# Side-chain replacements in a minibinder against Carboxydocella glutaredoxin

The target is glutaredoxin from Carboxydocella.

Target sequence: MDKKFKITVYSKENCCLCDKAKAIIDRVKRYWELEVEEVDITMDPQLFELYKEKIPVVAIDGEPIFFGKISELWLKRELARRGE

Starting binder sequence: SPELDRALVEVLEIAIEEVESWLEDSHESERDQIVQINTFVIEEVMRLADPRIRRRLRELKRILRGAPAREIRRVLRAILREFRRVLREYRAR

In silico complex, binder last:
């Protein structure tokens, strides 16, 4: 049974780590059906204050799980756990 | 089994890339994050490795967790060398 996950990436422009996180998520799509949403935190003052020192923030189904430099292995393991 | 060996090879290929990325593109001030993420990475390799390899990786994990910031890159290089050695061994099977 293939489980579908919503992945939200909180990011901003000119963010090298954000680009790397998106590349990791794109590679993980080989194993999981992912609905990916990117949210620019500079467009929302509350998100900016919450996440400006933590981006990129990767949330799975609305739950923020990973911050900054993202591990592909950790993301894959977390999705596997949730897809049981 | 061949299936488990392939799973270990796949995990090692990703693990090596992640450690290489930290070596290319990190600062000593990131010590705690480096330790956290690379401890997880070592553990994922350990899950699939045989007991001899697991024992060596457990020692590297202990060293990583205890390493001061100024030594962290040296420890990552040791981890990378071990991952590469294991990858070569399993590809030859």
């Amino acid at each position: 049974m293939d489980k579908k996950f919503k992945i939200t990436v909180y990011s901003k422009e000119n963010c090298c780590l954000c680009d790397k996180a998106k590349a990791i998520i794109d590679r993980v799509k080989r194993y999981w059906e992912l609905e990916v949403e990117e949210v620019d935190i500079t467009m929302d003052p509350q998100l900016f204050e919450l996440y400006k020192e933590k981006i990129p923030v990767v949330a799975i189904d609305g739950e923020p799980i990973f911050f900054g430099k993202i591990s592909e292995l950790w993301l894959k393991r977390e999705l596997a756990r949730r897809g049981e | 089994s061949p299936e488990l060996d392939r799973a270990l090879v796949e995990v090692l290929e990703i693990a090596i890339e992640e450690v290489e990325s930290w070596l290319e593109d990190s600062h000593e001030s990131e010590r705690d994050q480096i330790v956290q993420i690379n401890t997880f990475v070592i553990e994922e390799v350990m899950r699939l490795a045989d007991p001899r390899i697991r024992r060596r990786l457990r020692e590297l994990k202990r060293i990583l967790r205890g390493a001061p910031a100024r030594e962290i890159r040296r420890v990552l290089r040791a981890i990378l060398r071990e991952f590469r050695r294991v990858l070569r061994e399993y590809r030859a099977r």

All structures and binding changes described here are computed predictions, not measurements.

## The binder's periphery and helix 1

Step 1 combines D32E and V35I in binder helix 2 with P51E in helix 3, all at positions without steady target contact. The variant is predicted to bind more tightly than the starting design and becomes the incumbent, the design on which further replacements are made. The new side chains also stay off the target, and binder Asp25 loses its salt bridge to target Lys20, so the contacts do not explain the gain.

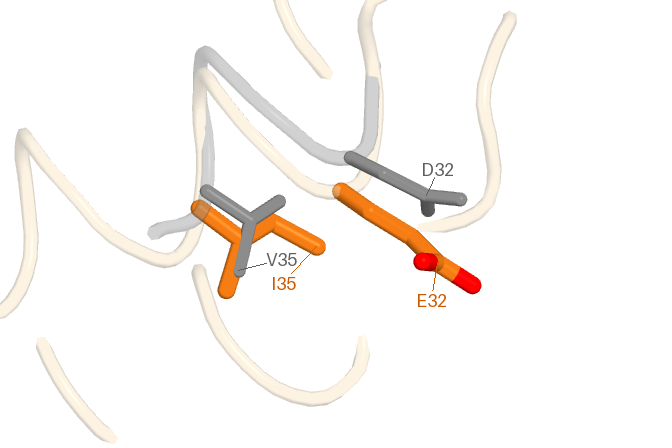
D32E and V35I, with old side chains gray and new ones orange; target residues, blue in these close-ups, are too distant to appear. Dashes in these pictures mark polar contacts in a single prediction; some don't hold up in repeat predictions, and the text doesn't count them.

Step 2 makes V11L in helix 1, where valine packs against target Leu73. The predicted advantage goes to the incumbent by a wide margin. Leucine still meets Leu73 and the Asp25 salt bridge returns, but binder Glu18 loses its hydrogen bond to the Leu73 backbone. The longer side chain may push the helix out of position.

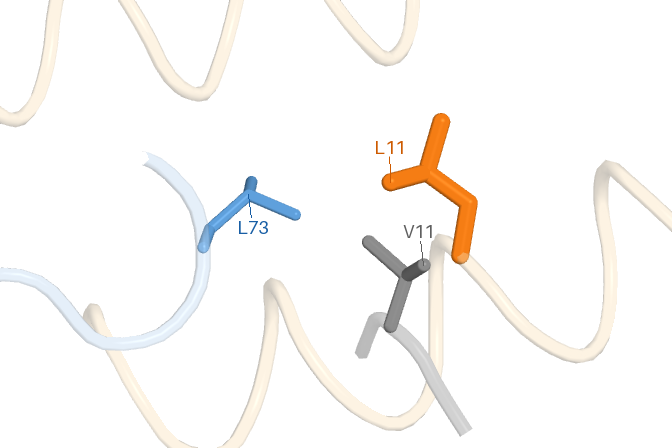
V11L beside target Leu73.

Step 3 combines V11W, E18N and R47Y. Binder Val11 touches target Leu73, Glu18 hydrogen-bonds to target Ser71 and the backbone of Glu72 and Leu73, and Arg47 lies against the like-charged target Arg77. Together the replacements greatly hinder predicted binding, and no reliable pose emerges. Crowding at 11 and lost reach at 18 are both plausible causes.

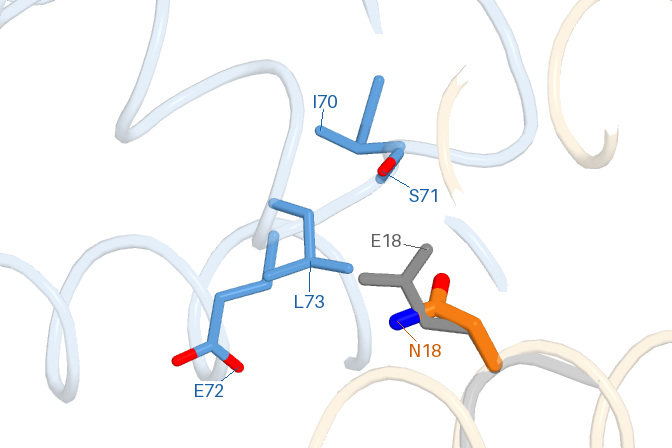
E18N overlaid on the incumbent's pose, with target Ile70, Ser71, Glu72 and Leu73.

Step 4 makes S21D, R47K and D50N. Binder Ser21 grazes target Lys20 and Lys69, Arg47 rests on target Arg77, and Asp50 has no steady partner. Relative to the incumbent, the set is predicted to disfavor complex formation. Asp21 forms a backbone hydrogen bond with Lys69, while Lys47 loses the packing on Arg77 but keeps the charge clash, which may contribute.

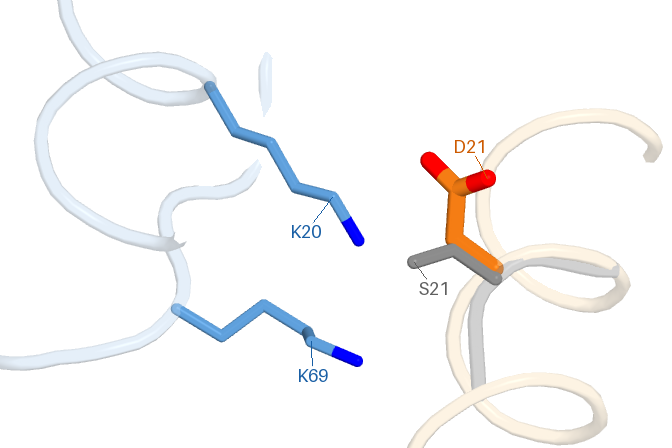
S21D near target Lys20 and Lys69.

Step 5 combines A15M, W22E and I37S. Binder Ala15 brushes target Leu73, Trp22 lies against target Lys69, and Ile37 meets target Trp74. The variant's computed affinity is much lower, and its placement is uncertain. Trading large nonpolar side chains for polar ones probably removes useful packing, though methionine could also crowd position 15.

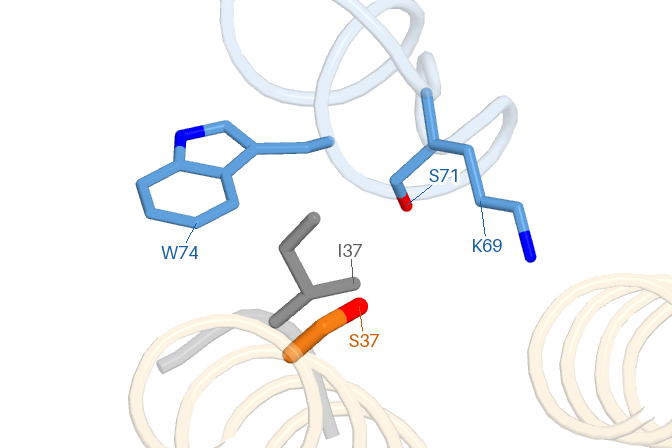
I37S overlaid on the incumbent's pose, with target Lys69, Ser71 and Trp74.

Step 6 makes E18S alone, replacing the glutamate that bonds to target Ser71 and the adjoining backbone. The modelled grip loosens sharply, leaving no dependable pose. Target residues 72 and 73 begin a helix, where exposed backbone NH groups suit a carboxylate, and serine probably lacks both the reach and the charge to cap them.

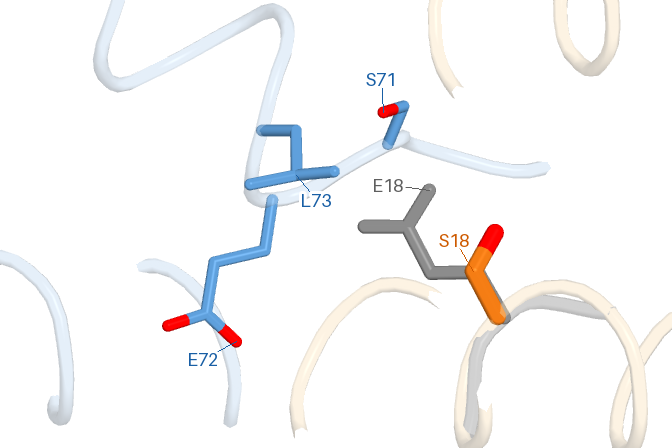
E18S overlaid on the incumbent's pose, with target Ser71, Glu72 and Leu73.

## Around target Leu73 and Arg77

Step 7 combines A15I, Q36L and E44I. Binder Ala15 skims target Leu73, Gln36 rests on target Trp74, and Glu44 touches Leu73 while forming a salt bridge with target Arg77. The variant is predicted to be far looser than the incumbent and has no settled pose. Isoleucine cannot pair with arginine, a likely cost that is not separable from the other replacements.

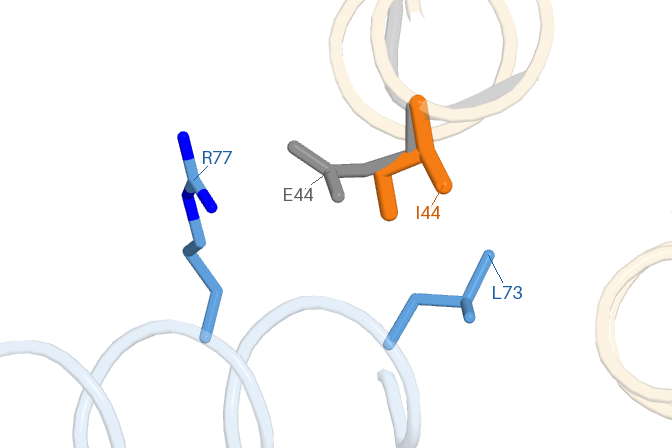
E44I overlaid on the incumbent's pose, with target Leu73 and Arg77.

Step 8 makes F40M in helix 2, where phenylalanine spans target Leu73, Trp74 and Arg77. In predicted binding, the incumbent has the advantage. Methionine keeps Trp74 and Arg77 but leaves Leu73, and its flexible chain may be costly to hold in place without any new interaction in return.

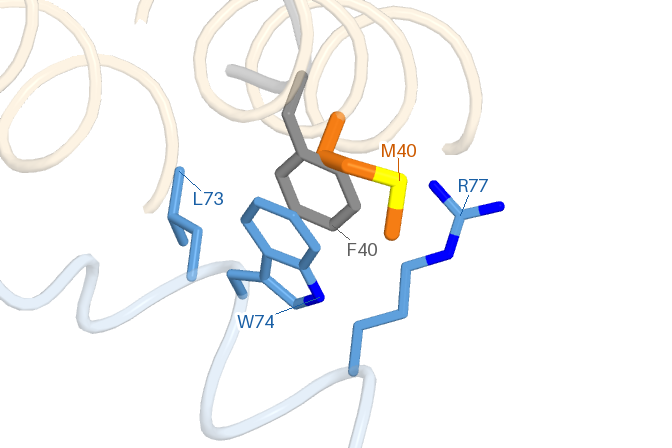
F40M with target Leu73, Trp74 and Arg77.

Step 9 combines E18D, D25A and V41I. Binder Glu18 caps the target helix, Asp25 makes a backbone hydrogen bond with target Lys69, and Val41 touches target Leu73. The combination strongly hinders computed binding, although these contacts all persist. Binder Glu17 now sits near the like-charged target Glu72, perhaps because the shorter Asp18 draws the helix closer.

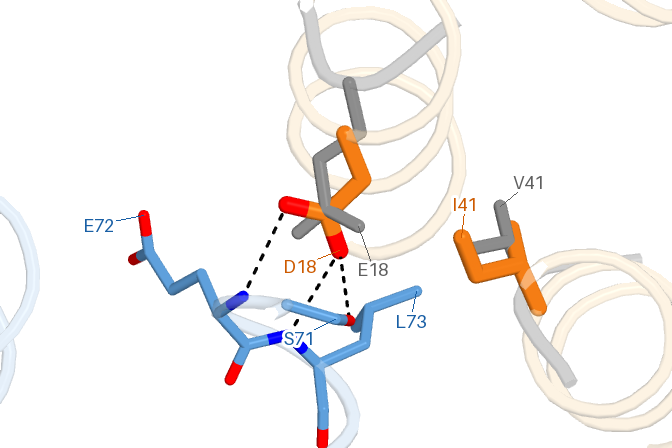
E18D and V41I with target Ser71, Glu72 and Leu73.

Step 10 makes F40L, V41M and E44L. All three original residues touch target Leu73, with binder Phe40 also covering target Trp74 and Arg77, and Glu44 pairing with Arg77. Complex formation is predicted to be heavily disfavored, and the binder cannot be placed with confidence. As in step 7, added nonpolar surface apparently fails to make up for the salt bridge, though the replacements may all contribute.

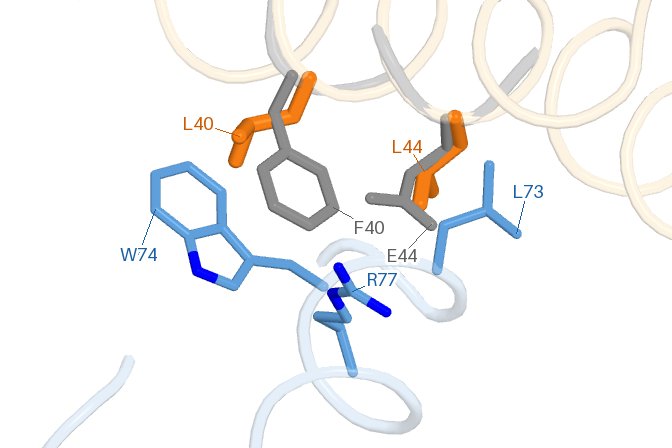
F40L and E44L overlaid on the incumbent's pose, with target Leu73, Trp74 and Arg77.

Step 11 makes F40V, replacing the ring that lies across target Leu73, Trp74 and Arg77. The variant's predicted affinity is higher, and it becomes the incumbent. Valine keeps Trp74 and Arg77, and binder Glu43 gains a salt bridge to Arg77. Both valine and methionine give up Leu73, so the difference may be that compact valine leaves room for this charge pair.

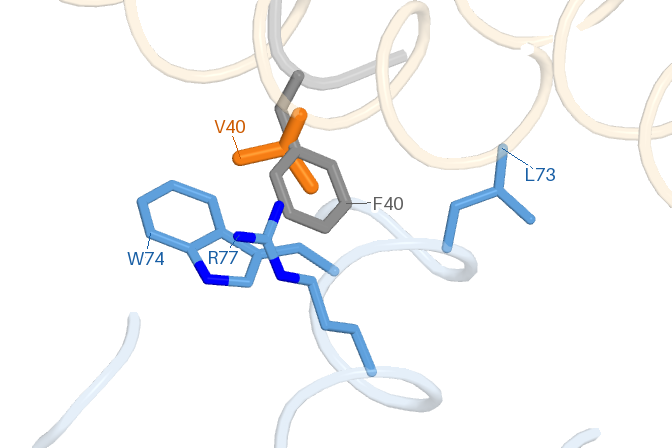
F40V with target Leu73, Trp74 and Arg77.

## Helix 2 and target Trp74

Step 12 combines E28D, I37Q and V45I. Of the original binder residues, only Ile37 has a steady partner, target Trp74. The predicted grip loosens greatly. Gln37 touches Trp74 and target Ser71, the other two remain off the target, and binder Asp25 loses its backbone hydrogen bond with target Lys69. A shift in the binder's loop is one possible cause.

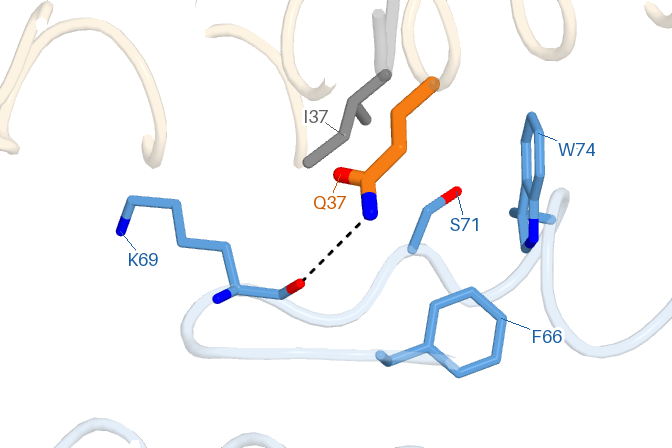
I37Q among target Phe66, Lys69, Ser71 and Trp74.

Step 13 isolates I37Q, again replacing the isoleucine against target Trp74. The variant is predicted to be about on par with the incumbent, which is retained. Glutamine still lies against the ring, although binder Gln33 loses its hydrogen bond to the backbone of target Phe67. The drop in step 12 therefore seems to require E28D or V45I, possibly acting together with I37Q.

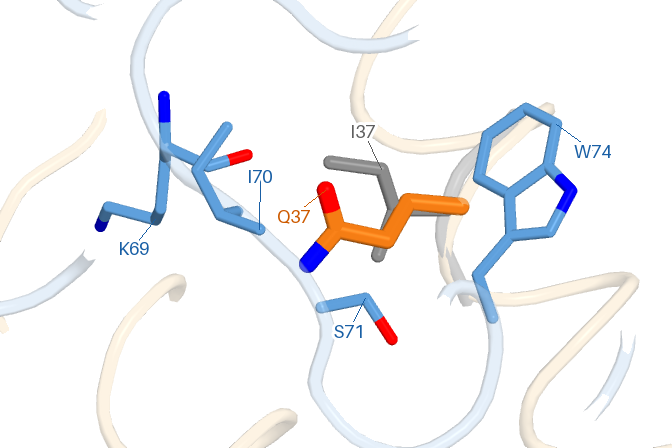
I37Q with target Lys69, Ile70, Ser71 and Trp74.

Step 14 combines E10L, E18Q and Q33L. Binder Glu10 grazes target Tyr31, Glu18 caps the target helix, and Gln33 bonds to the backbone of target Phe67. The computed comparison heavily favors the incumbent, and the variant's pose is unresolved. Glutamine keeps the length of Glu18 without its charge, which may weaken the cap, while leucine at 33 offers no side-chain hydrogen bond.

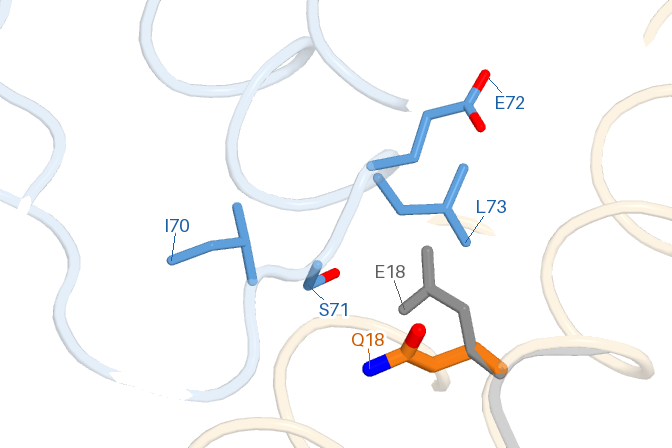
E18Q overlaid on the incumbent's pose, with target Ile70, Ser71, Glu72 and Leu73.

Step 15 makes Q36I, I37L and E44S. Binder Gln36 and Ile37 lie against target Trp74, while Glu44 touches target Leu73 and pairs with Arg77. The set is predicted to hinder binding severely. Ile36 and Leu37 keep Trp74, and binder Asp25 gains a salt bridge to target Lys69, but Ser44 only brushes Leu73. Losing the Glu44 interactions is the likeliest cause.

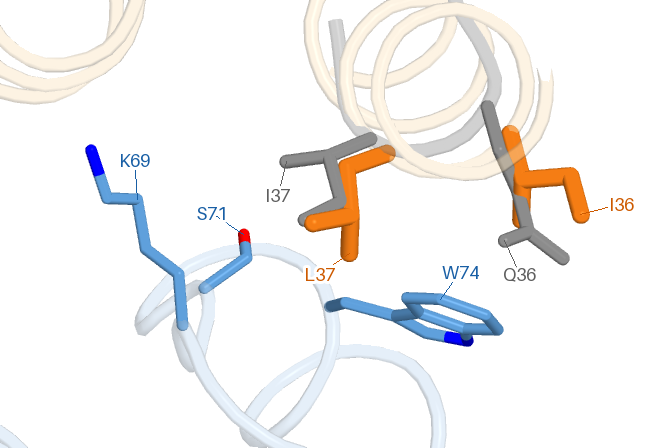
I37L and Q36I with target Lys69, Ser71 and Trp74.

## Helix 1 along target Lys69 to Leu73

Step 16 combines I14F, A15S and S21I. Binder Ile14 packs against target Glu72 and Leu73, Ala15 grazes Leu73, and Ser21 now hydrogen-bonds to target Lys69. The replacements are predicted to disfavor the complex strongly, and no trustworthy pose results. The ring may be too bulky at 14, and isoleucine lacks the serine hydroxyl.

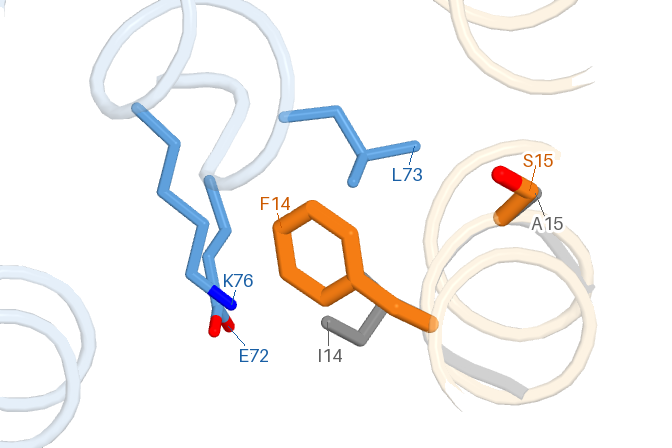
I14F and A15S overlaid on the incumbent's pose, with target Glu72, Leu73 and Lys76.

Step 17 makes I14L, A15W and V40D. Binder Ile14 and Ala15 adjoin target Leu73, and Val40 meets target Trp74 and Arg77. Predicted affinity is far lower than the incumbent's, with the binding mode left uncertain. Tryptophan may not fit the space of an alanine, and aspartate may be poorly suited to packing against Trp74 despite the nearby arginine.

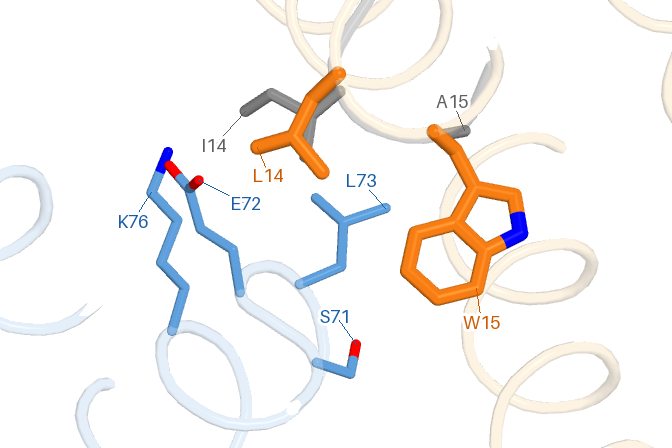
I14L and A15W overlaid on the incumbent's pose, with target Ser71, Glu72, Leu73 and Lys76.

Step 18 makes S21D alone, replacing the serine that bonds to target Lys69. The modelled grip neither tightens nor loosens appreciably, and the incumbent stays. Aspartate only skims Lys69, forming no salt bridge. This hints that R47K or D50N contributed to the loss in step 4, although the background has since changed.

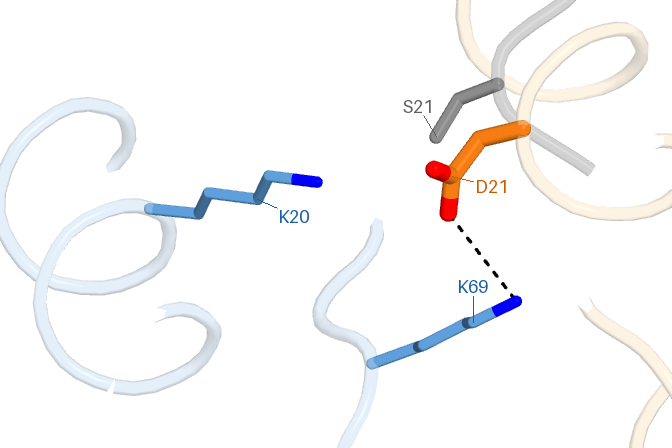
S21D with target Lys20 and Lys69.

## The resulting interface

The best design carries D32E, V35I, P51E and F40V. It is predicted to bind far better than the starting design, with a confidently modelled interface.

Final binder sequence: SPELDRALVEVLEIAIEEVESWLEDSHESEREQIIQINTVVIEEVMRLADERIRRRLRELKRILRGAPAREIRRVLRAILREFRRVLREYRAR

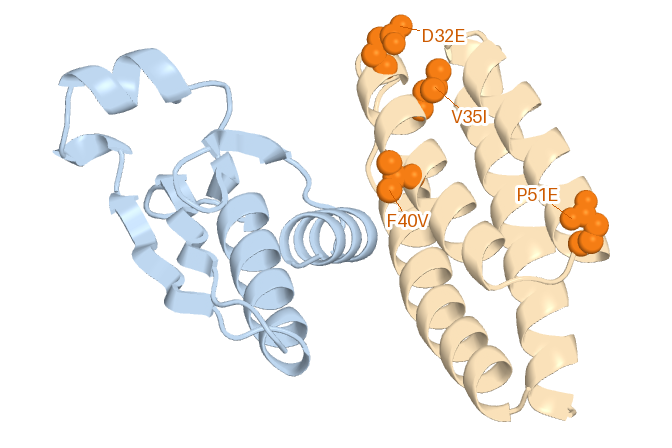
The whole final complex, with the target pale blue, the binder pale orange and side chains that differ from the start as orange spheres.

The predictions favor a binder that surrounds target Leu73 with modest nonpolar side chains, here Val11, Ile14 and Val41, and caps the target helix after Ser71 with Glu18. They favor compact valine at 40 against target Trp74 and Arg77, with Glu43 and Glu44 pairing with that arginine. Binder Gln36 and Ile37 also cover Trp74, while Ser21, Trp22 and Asp25 meet target Lys69. Position 37 tolerates glutamine and position 21 aspartate, without predicted gain.

The clearest replacements to avoid are serine at 18, leucine at 11 and methionine at 40. Other changes to Glu18, removal of the charge at 44, and changes to Ile14 or Ala15 also accompany large predicted losses, but only in combinations, so their individual costs remain uncertain.